# Designing a minibinder for ribonuclease VapC

The target is ribonuclease VapC from Cyanobacteriota.

Target sequence: MKILVDTNIILDFLLEREPFLEDAAALFQAIESGLAIGYATATTLTNIFYIARRHTQSIERARQAVRTILAVMRICPVNRAVLRHALEFEIPDFEDAVQIACAFDRRLDAIVTRDLRFAASPIRVLTVRRLLEQLVPTE

Starting binder sequence: QASSSASRLRLAAAALRKYLAYLRYKEENGESVTMDEFLAYLERAFREGNTKVVTEEDLEAFRAFLERFRRMRARYRQ

Modelled complex:
């Protein structure tokens, strides 16, 4: 299963944001172990660096945040075609539109997010908990 | 390594399934639990001989799962 992981889920994991941390940690463990194939956009990684630097006041920790993500996730390129497709979506948040366009163009199975605004997405939208339940059904 | 990729996937899935089942049970009672707290619960049950709660295989699976999680987090912290 190929999934796009929303920026906020990555931040929940890296910044240990409760009450979301445990689900985010379980998702990253599932990706690292090969139960799912996780993607992030290239623009997500630049946002992670910026946010981690402001949060930690450390360029070294911000660089390590990016290295951690690169070690476990595949990267969706953000090229001209992706940006054009993102502009065609009527989605107020342009970063969200870019994520949807990347997931659509790469034929990913779902976007994993906490944000219900993705409900208008042409790609299936799942919460972290719903995705985990699909990866490892109870029976 | 001693285990294959398929064996590692089965261990990861088993550990995750048990953790999610326990999380759902706790949430139904208005509680939460971390992965570390769940491991402590399994270790205690194993020491007490409660084979209905945990087998040796279950405990080994969850330890392996948590070890991989801890290594990933340690890279971020240094």
């Amino acid at each position: 299963m190929k999934i796009l992981v929303d920026t906020n889920i990555i931040l929940d994991f890296l910044l240990e944001r409760e009450p979301f941390l445990e689900d985010a940690a379980a998702l990253f463990q599932a990706i690292e172990s090969g139960l799912a194939i996780g993607y992030a956009t290239a623009t997500t990684l630049t946002n992670i660096f910026y946010i981690a630097r402001r949060h930690t006041q450390s360029i070294e920790r911000a660089r390590q945040a990016v290295r951690t993500i690169l070690a476990v996730m595949r990267i969706c390129p953000v090229n001209r075609a992706v940006l054009r497709h993102a502009l065609e979506f009527e989605i107020p948040d342009f970063e969200d539109a870019v994520q949807i366009a990347c997931a659509f163009d790469r034929r990913l199975d779902a976007i994993v997010t906490r944000d219900l605004r993705f409900a208008a997405s042409p790609i299936r939208v799942l919460t972290v908990r719903r995705l985990l339940e699909q990866l490892v059904p109870t029976e | 390594q001693a285990s294959s990729s398929a064996s590692r996937l089965r261990l990861a899935a088993a550990a995750l399934r048990k953790y999610l089942a326990y999380l759902r049970y706790k949430e139904e009672n208005g509680e939460s639990v971390t992965m570390d707290e769940f491991l402590a619960y399994l270790e205690r049950a194993f020491r007490e001989g409660n084979t209905k709660v945990v087998t040796e295989e279950d405990l080994e699976a969850f330890r392996a799962f948590l070890e991989r999680f801890r290594r990933m987090r340690a890279r971020y912290r240094q």

Everything said here about structures and binding comes from computational prediction, not measurement.

## Binder position 20 and the charged side chains

What happens when L20W puts tryptophan in the binder's first helix?

Prediction: This design is expected to be a much weaker binder. Binder Leu20 rests against target Leu132, whereas the tryptophan variant cannot be placed reliably on the target. The large ring may not fit there.

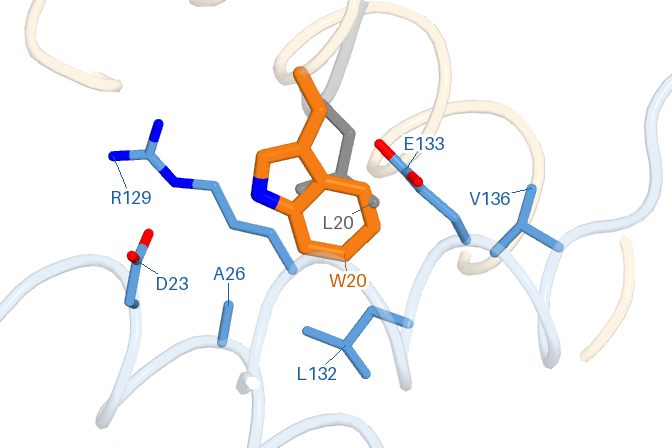
L20W, with the old side chain in gray, the new one in orange, and target residues including Leu132, Glu133 and Val136 in blue. Only one of the repeated predictions is pictured each time, with dashes for its possible hydrogen bonds; only those that persist from model to model count as bonds in the text.

What about a smaller side chain at the same position, L20A?

Prediction: Again, a much weaker binder is expected. With binder Leu20 trimmed to alanine, no dependable binding arrangement emerges. Alanine is probably too short to replace its contact with target Leu132, and leucine stays.

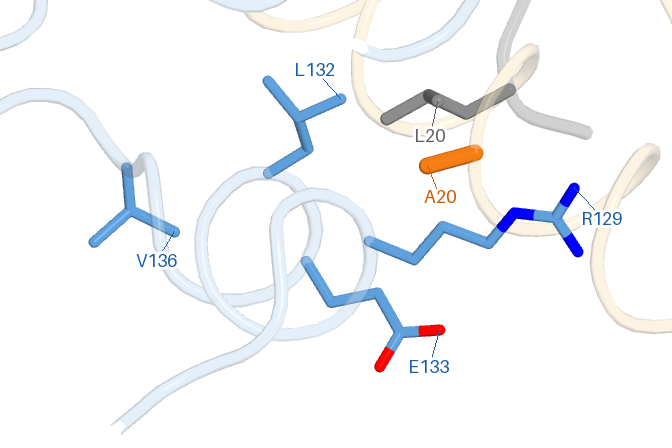
L20A beside target Arg129, Leu132, Glu133 and Val136.

Does removing a charge from the third helix with R77Q matter?

Prediction: Expected binding is about the same. The salt bridge from binder Arg77 to target Glu16 becomes a hydrogen bond, apparently an adequate substitute. The working design keeps arginine.

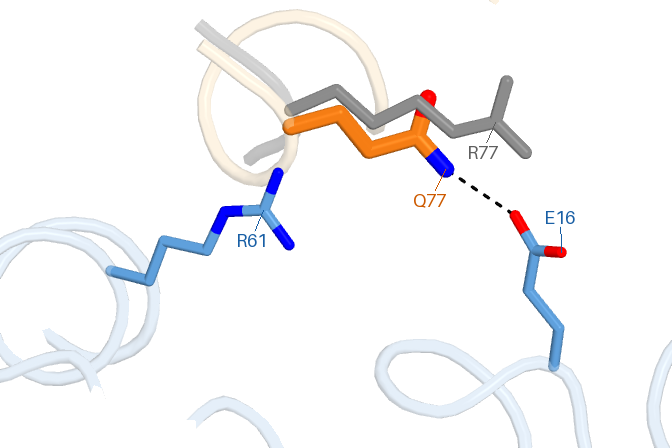
R77Q with target Glu16 and Arg61.

How does E27W, an acid replaced by an aromatic ring in the first helix, fare?

Prediction: The result is expected to be a weaker binder and is set aside. Binder Glu27 forms a salt bridge with target Arg129, which tryptophan cannot do. That loss may be the cause, though the variant's placement is too uncertain to show new contacts.

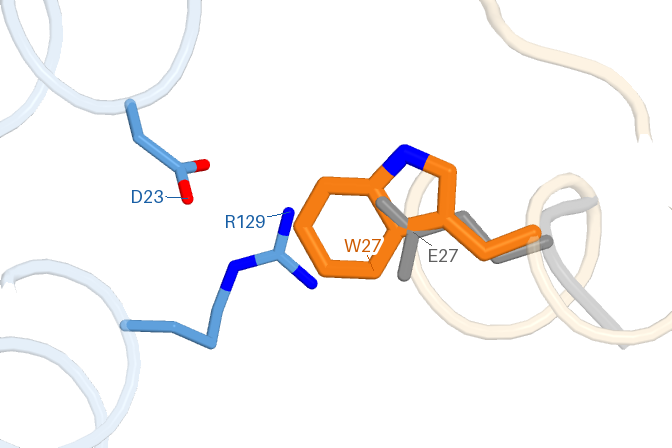
E27W laid onto the earlier design's pose, with target Asp23 and Arg129.

What follows from reversing a charge early in the first helix with R8E?

Prediction: This is expected to be a stronger binder, and it becomes the working design. Neither Arg8 nor Glu8 of the binder touches the target consistently. Far away, binder Tyr76 gains contact with target Thr68, but the contacts offer no clear explanation.

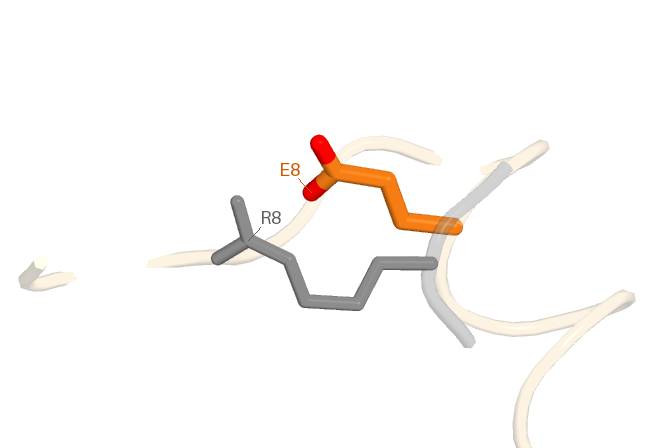
R8E, with no target residue near enough to draw.

## The patch around target Leu35 and Val136

What does A12Y do in the first helix?

Prediction: A weaker binder is expected, so alanine stays. Binder Ala12 sits against target Leu35, while tyrosine meets target Ser33 instead, and binder Met72 loses touch with target Val72. The spot may suit a small side chain.

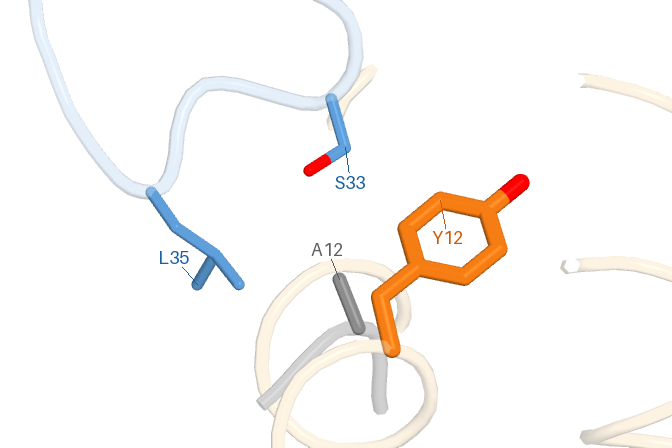
A12Y next to target Ser33 and Leu35.

Does moving a side-chain branch, as L16I does in the same helix, make a difference?

Prediction: The design is expected to be a stronger binder, and L16I is carried forward. Binder Leu16 lies against target Val136, while Ile16 also reaches target Ala26, Ala30 and Leu132, suggesting a better fit to this nonpolar patch.

Binder Tyr19 also gains packing with target Glu22 and hydrogen bonding with target Asp23. The predicted gain comes despite losing the salt bridge from binder Arg24 to target Glu133, and the packing of binder Met35 and Arg68 against target Ala25 and Glu32, respectively.

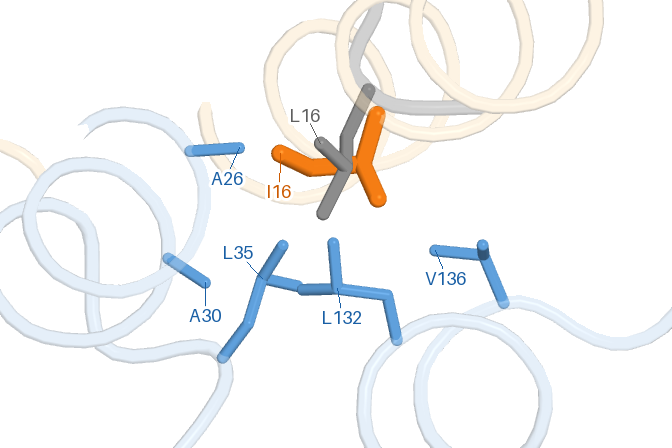
L16I among target Ala26, Ala30, Leu35, Leu132 and Val136.

How does the first helix take a positive charge from L9K?

Prediction: Neither a stronger nor a weaker binder is expected, and leucine remains. Binder Lys9 keeps leucine's contact with target Gly34 and adds target Leu35, while binder Phe65 picks up target Ala25. Lysine's hydrocarbon stem may stand in for leucine.

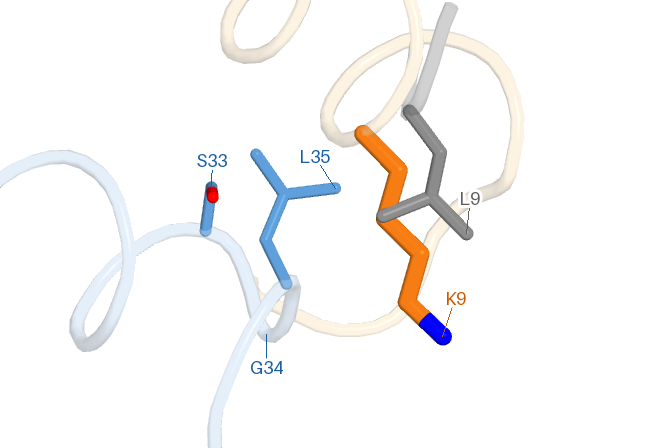
L9K alongside target Ser33, Gly34 and Leu35.

## Across the binder's helices

What happens when F69Y and Y76L are made together in the third helix?

Prediction: The pair is expected to give a stronger binder and joins the working design. Binder Tyr69 lies against target Leu21 and Ala25, as phenylalanine does. Binder Leu76 gives up tyrosine's hydrogen bond to the backbone of target Leu14, but still packs there and adds target Phe13. Binder Arg73 stops packing against target Glu16. Leucine may suit this greasy surface, but neither mutation can be credited alone.

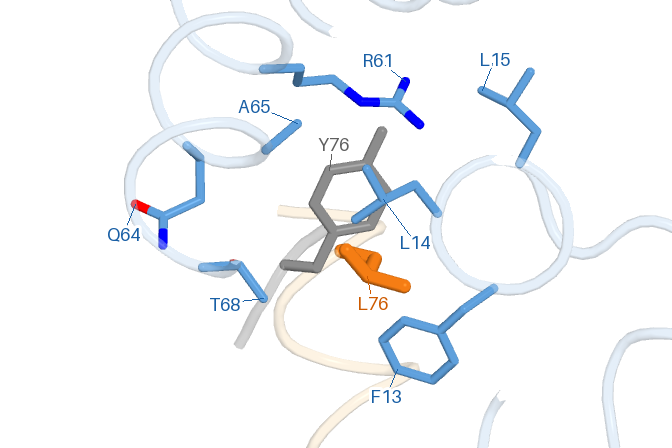
Y76L with nearby target residues, including Phe13, Leu14 and Thr68.

What if L9K is combined with M35L in the second helix?

Prediction: This design is expected to be a weaker binder, and neither mutation is kept. Binder Lys9 again adds target Leu35 to its Gly34 contact, and binder Leu35 meets target Glu22 just as methionine does. Binder Arg68 gains a salt bridge with target Glu32, and binder Arg73 regains packing against target Glu16.

These contacts do not explain the decline. Since L9K alone is neutral in an earlier design, M35L is a suspect, but it is not tested separately.

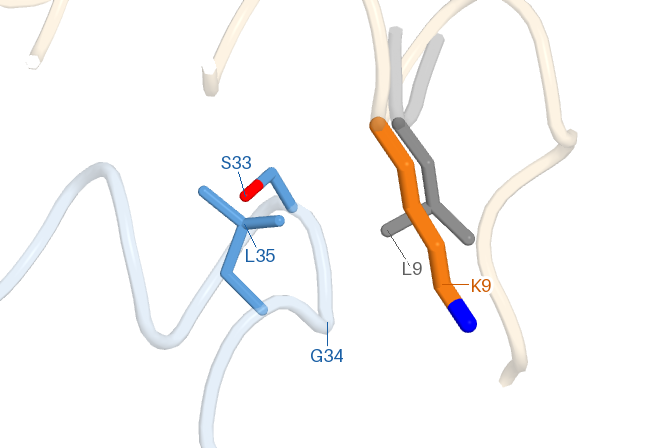
L9K from the paired mutations, with target Ser33, Gly34 and Leu35.

What is the effect of S5P, near the start of the first helix?

Prediction: A weaker binder is the expected result, so serine stays. Binder position 5 has no lasting target contact with either residue. Proline lacks a backbone amide hydrogen and may disturb the helix.

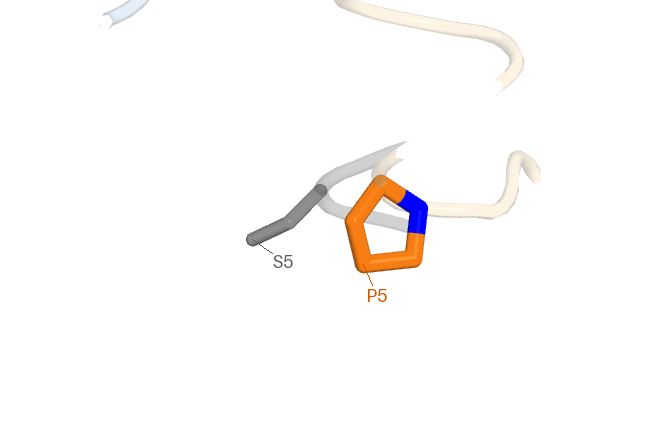
S5P, with no target residue within drawing range.

How much does removing a methyl group from that helix with A13G matter?

Prediction: The variant is expected to be a much weaker binder and is dropped. Binder Ala13 and Gly13 both only graze target Leu35 and Val136. Elsewhere, binder Tyr69 and Arg73 lose contact with target Leu21, while binder Leu76 gains target Thr68. Flexible glycine may loosen the helix and shift the wider interface.

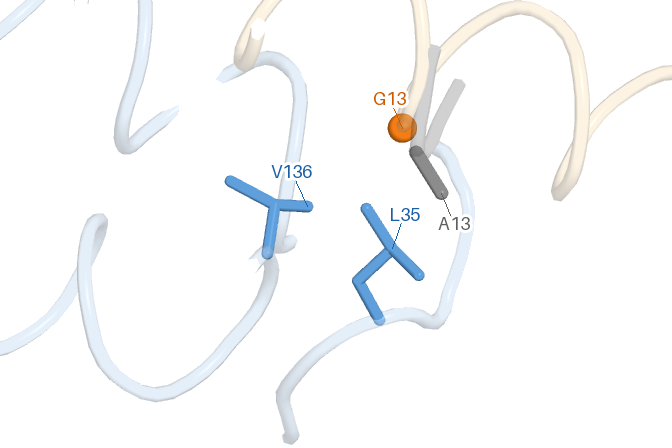
A13G near target Leu35 and Val136.

What comes of E60I, which makes a third-helix position nonpolar?

Prediction: Binding is expected to stay much as it is. Neither side chain at binder position 60 engages the target steadily, which may explain the tolerance. The working design retains glutamate.

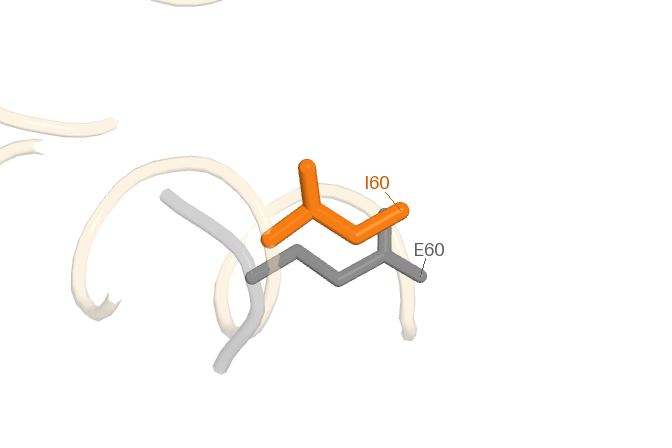
E60I, with no target residue close enough to show.

## Near target Arg129 and away from the interface

How does a polar replacement in the first helix, L23Q, turn out?

Prediction: An about equally strong binder is expected, so leucine stays. Like Leu23, binder Gln23 leans on target Arg129, and it adds hydrogen bonds to that residue and target Glu22. Binder Leu20 also reaches target Arg129, while binder Tyr69 loses target Leu21. The new bonds may merely repay the cost of taking polar groups out of water.

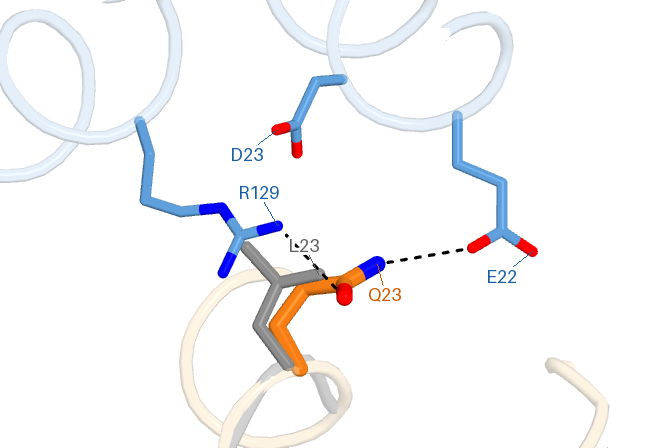
L23Q with target Glu22, Asp23 and Arg129.

What does phenylalanine do in the first-helix mutation L20F?

Prediction: It is expected to make a much weaker binder and is not kept. In the working design, binder Leu20 nestles against target Leu132 and Glu133, but the variant has no trustworthy placement. Together with tryptophan and alanine, this suggests a site sensitive to both size and shape.

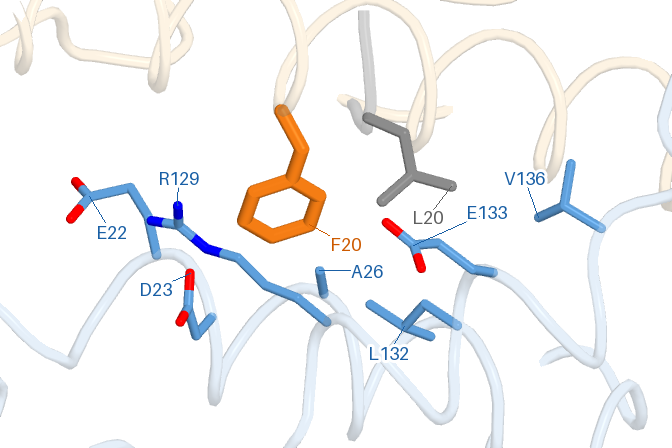
L20F amid target residues including Arg129, Leu132, Glu133 and Val136.

What results from pairing E31P in a loop with R75A in the third helix?

Prediction: Little change in binding is expected, and neither mutation is adopted. Neither binder position holds a steady target contact before or after. A loop may accommodate proline more readily than a helix does.

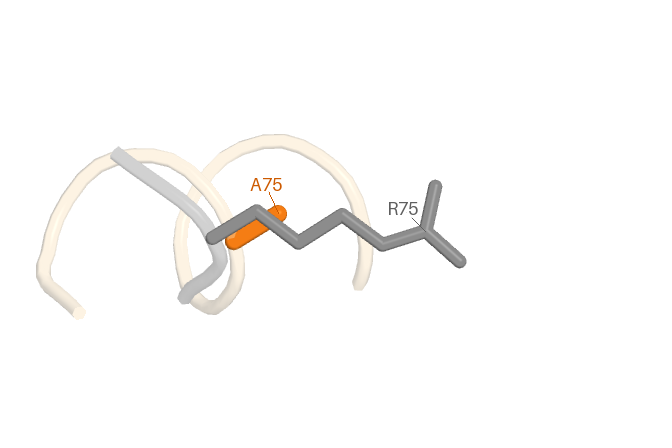
R75A, with no target residue near enough to appear.

## The whole interface

The best design carries R8E, L16I, F69Y and Y76L, and is expected to be a much stronger binder than the start, with a confidently modelled interface.

Final sequence: QASSSASELRLAAAAIRKYLAYLRYKEENGESVTMDEFLAYLERAFREGNTKVVTEEDLEAFRAFLERYRRMRARLRQ

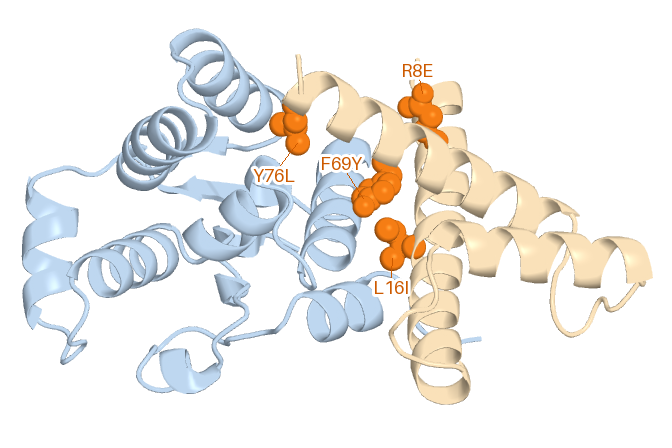
The final complex, with the target in pale blue, the binder in pale orange and side chains that differ from the start as orange spheres.

The predictions favor branched aliphatic side chains on the binder's first helix: Ile16 against target Ala26, Ala30, Leu132 and Val136, and Leu20 against target Leu132 and Glu133. On the third helix, they favor binder Tyr69 and Leu76 as a pair, with the ring on target Leu21 and Ala25 and the leucine on target Phe13 and Leu14.

Polar contacts complete the modelled interface. Binder Tyr19 hydrogen-bonds to target Asp23, acidic binder Glu27 pairs with target Arg129, and either arginine or glutamine at binder position 77 serves target Glu16. Glutamate is favored over arginine at binder position 8, for reasons the contacts leave open.

In the binder, the predictions argue against aromatic rings or alanine at position 20, tyrosine at 12, tryptophan at 27, and L9K combined with M35L. They also disfavor helix-disrupting residues, proline at 5 and glycine at 13, even though these positions have little or no contact with the target.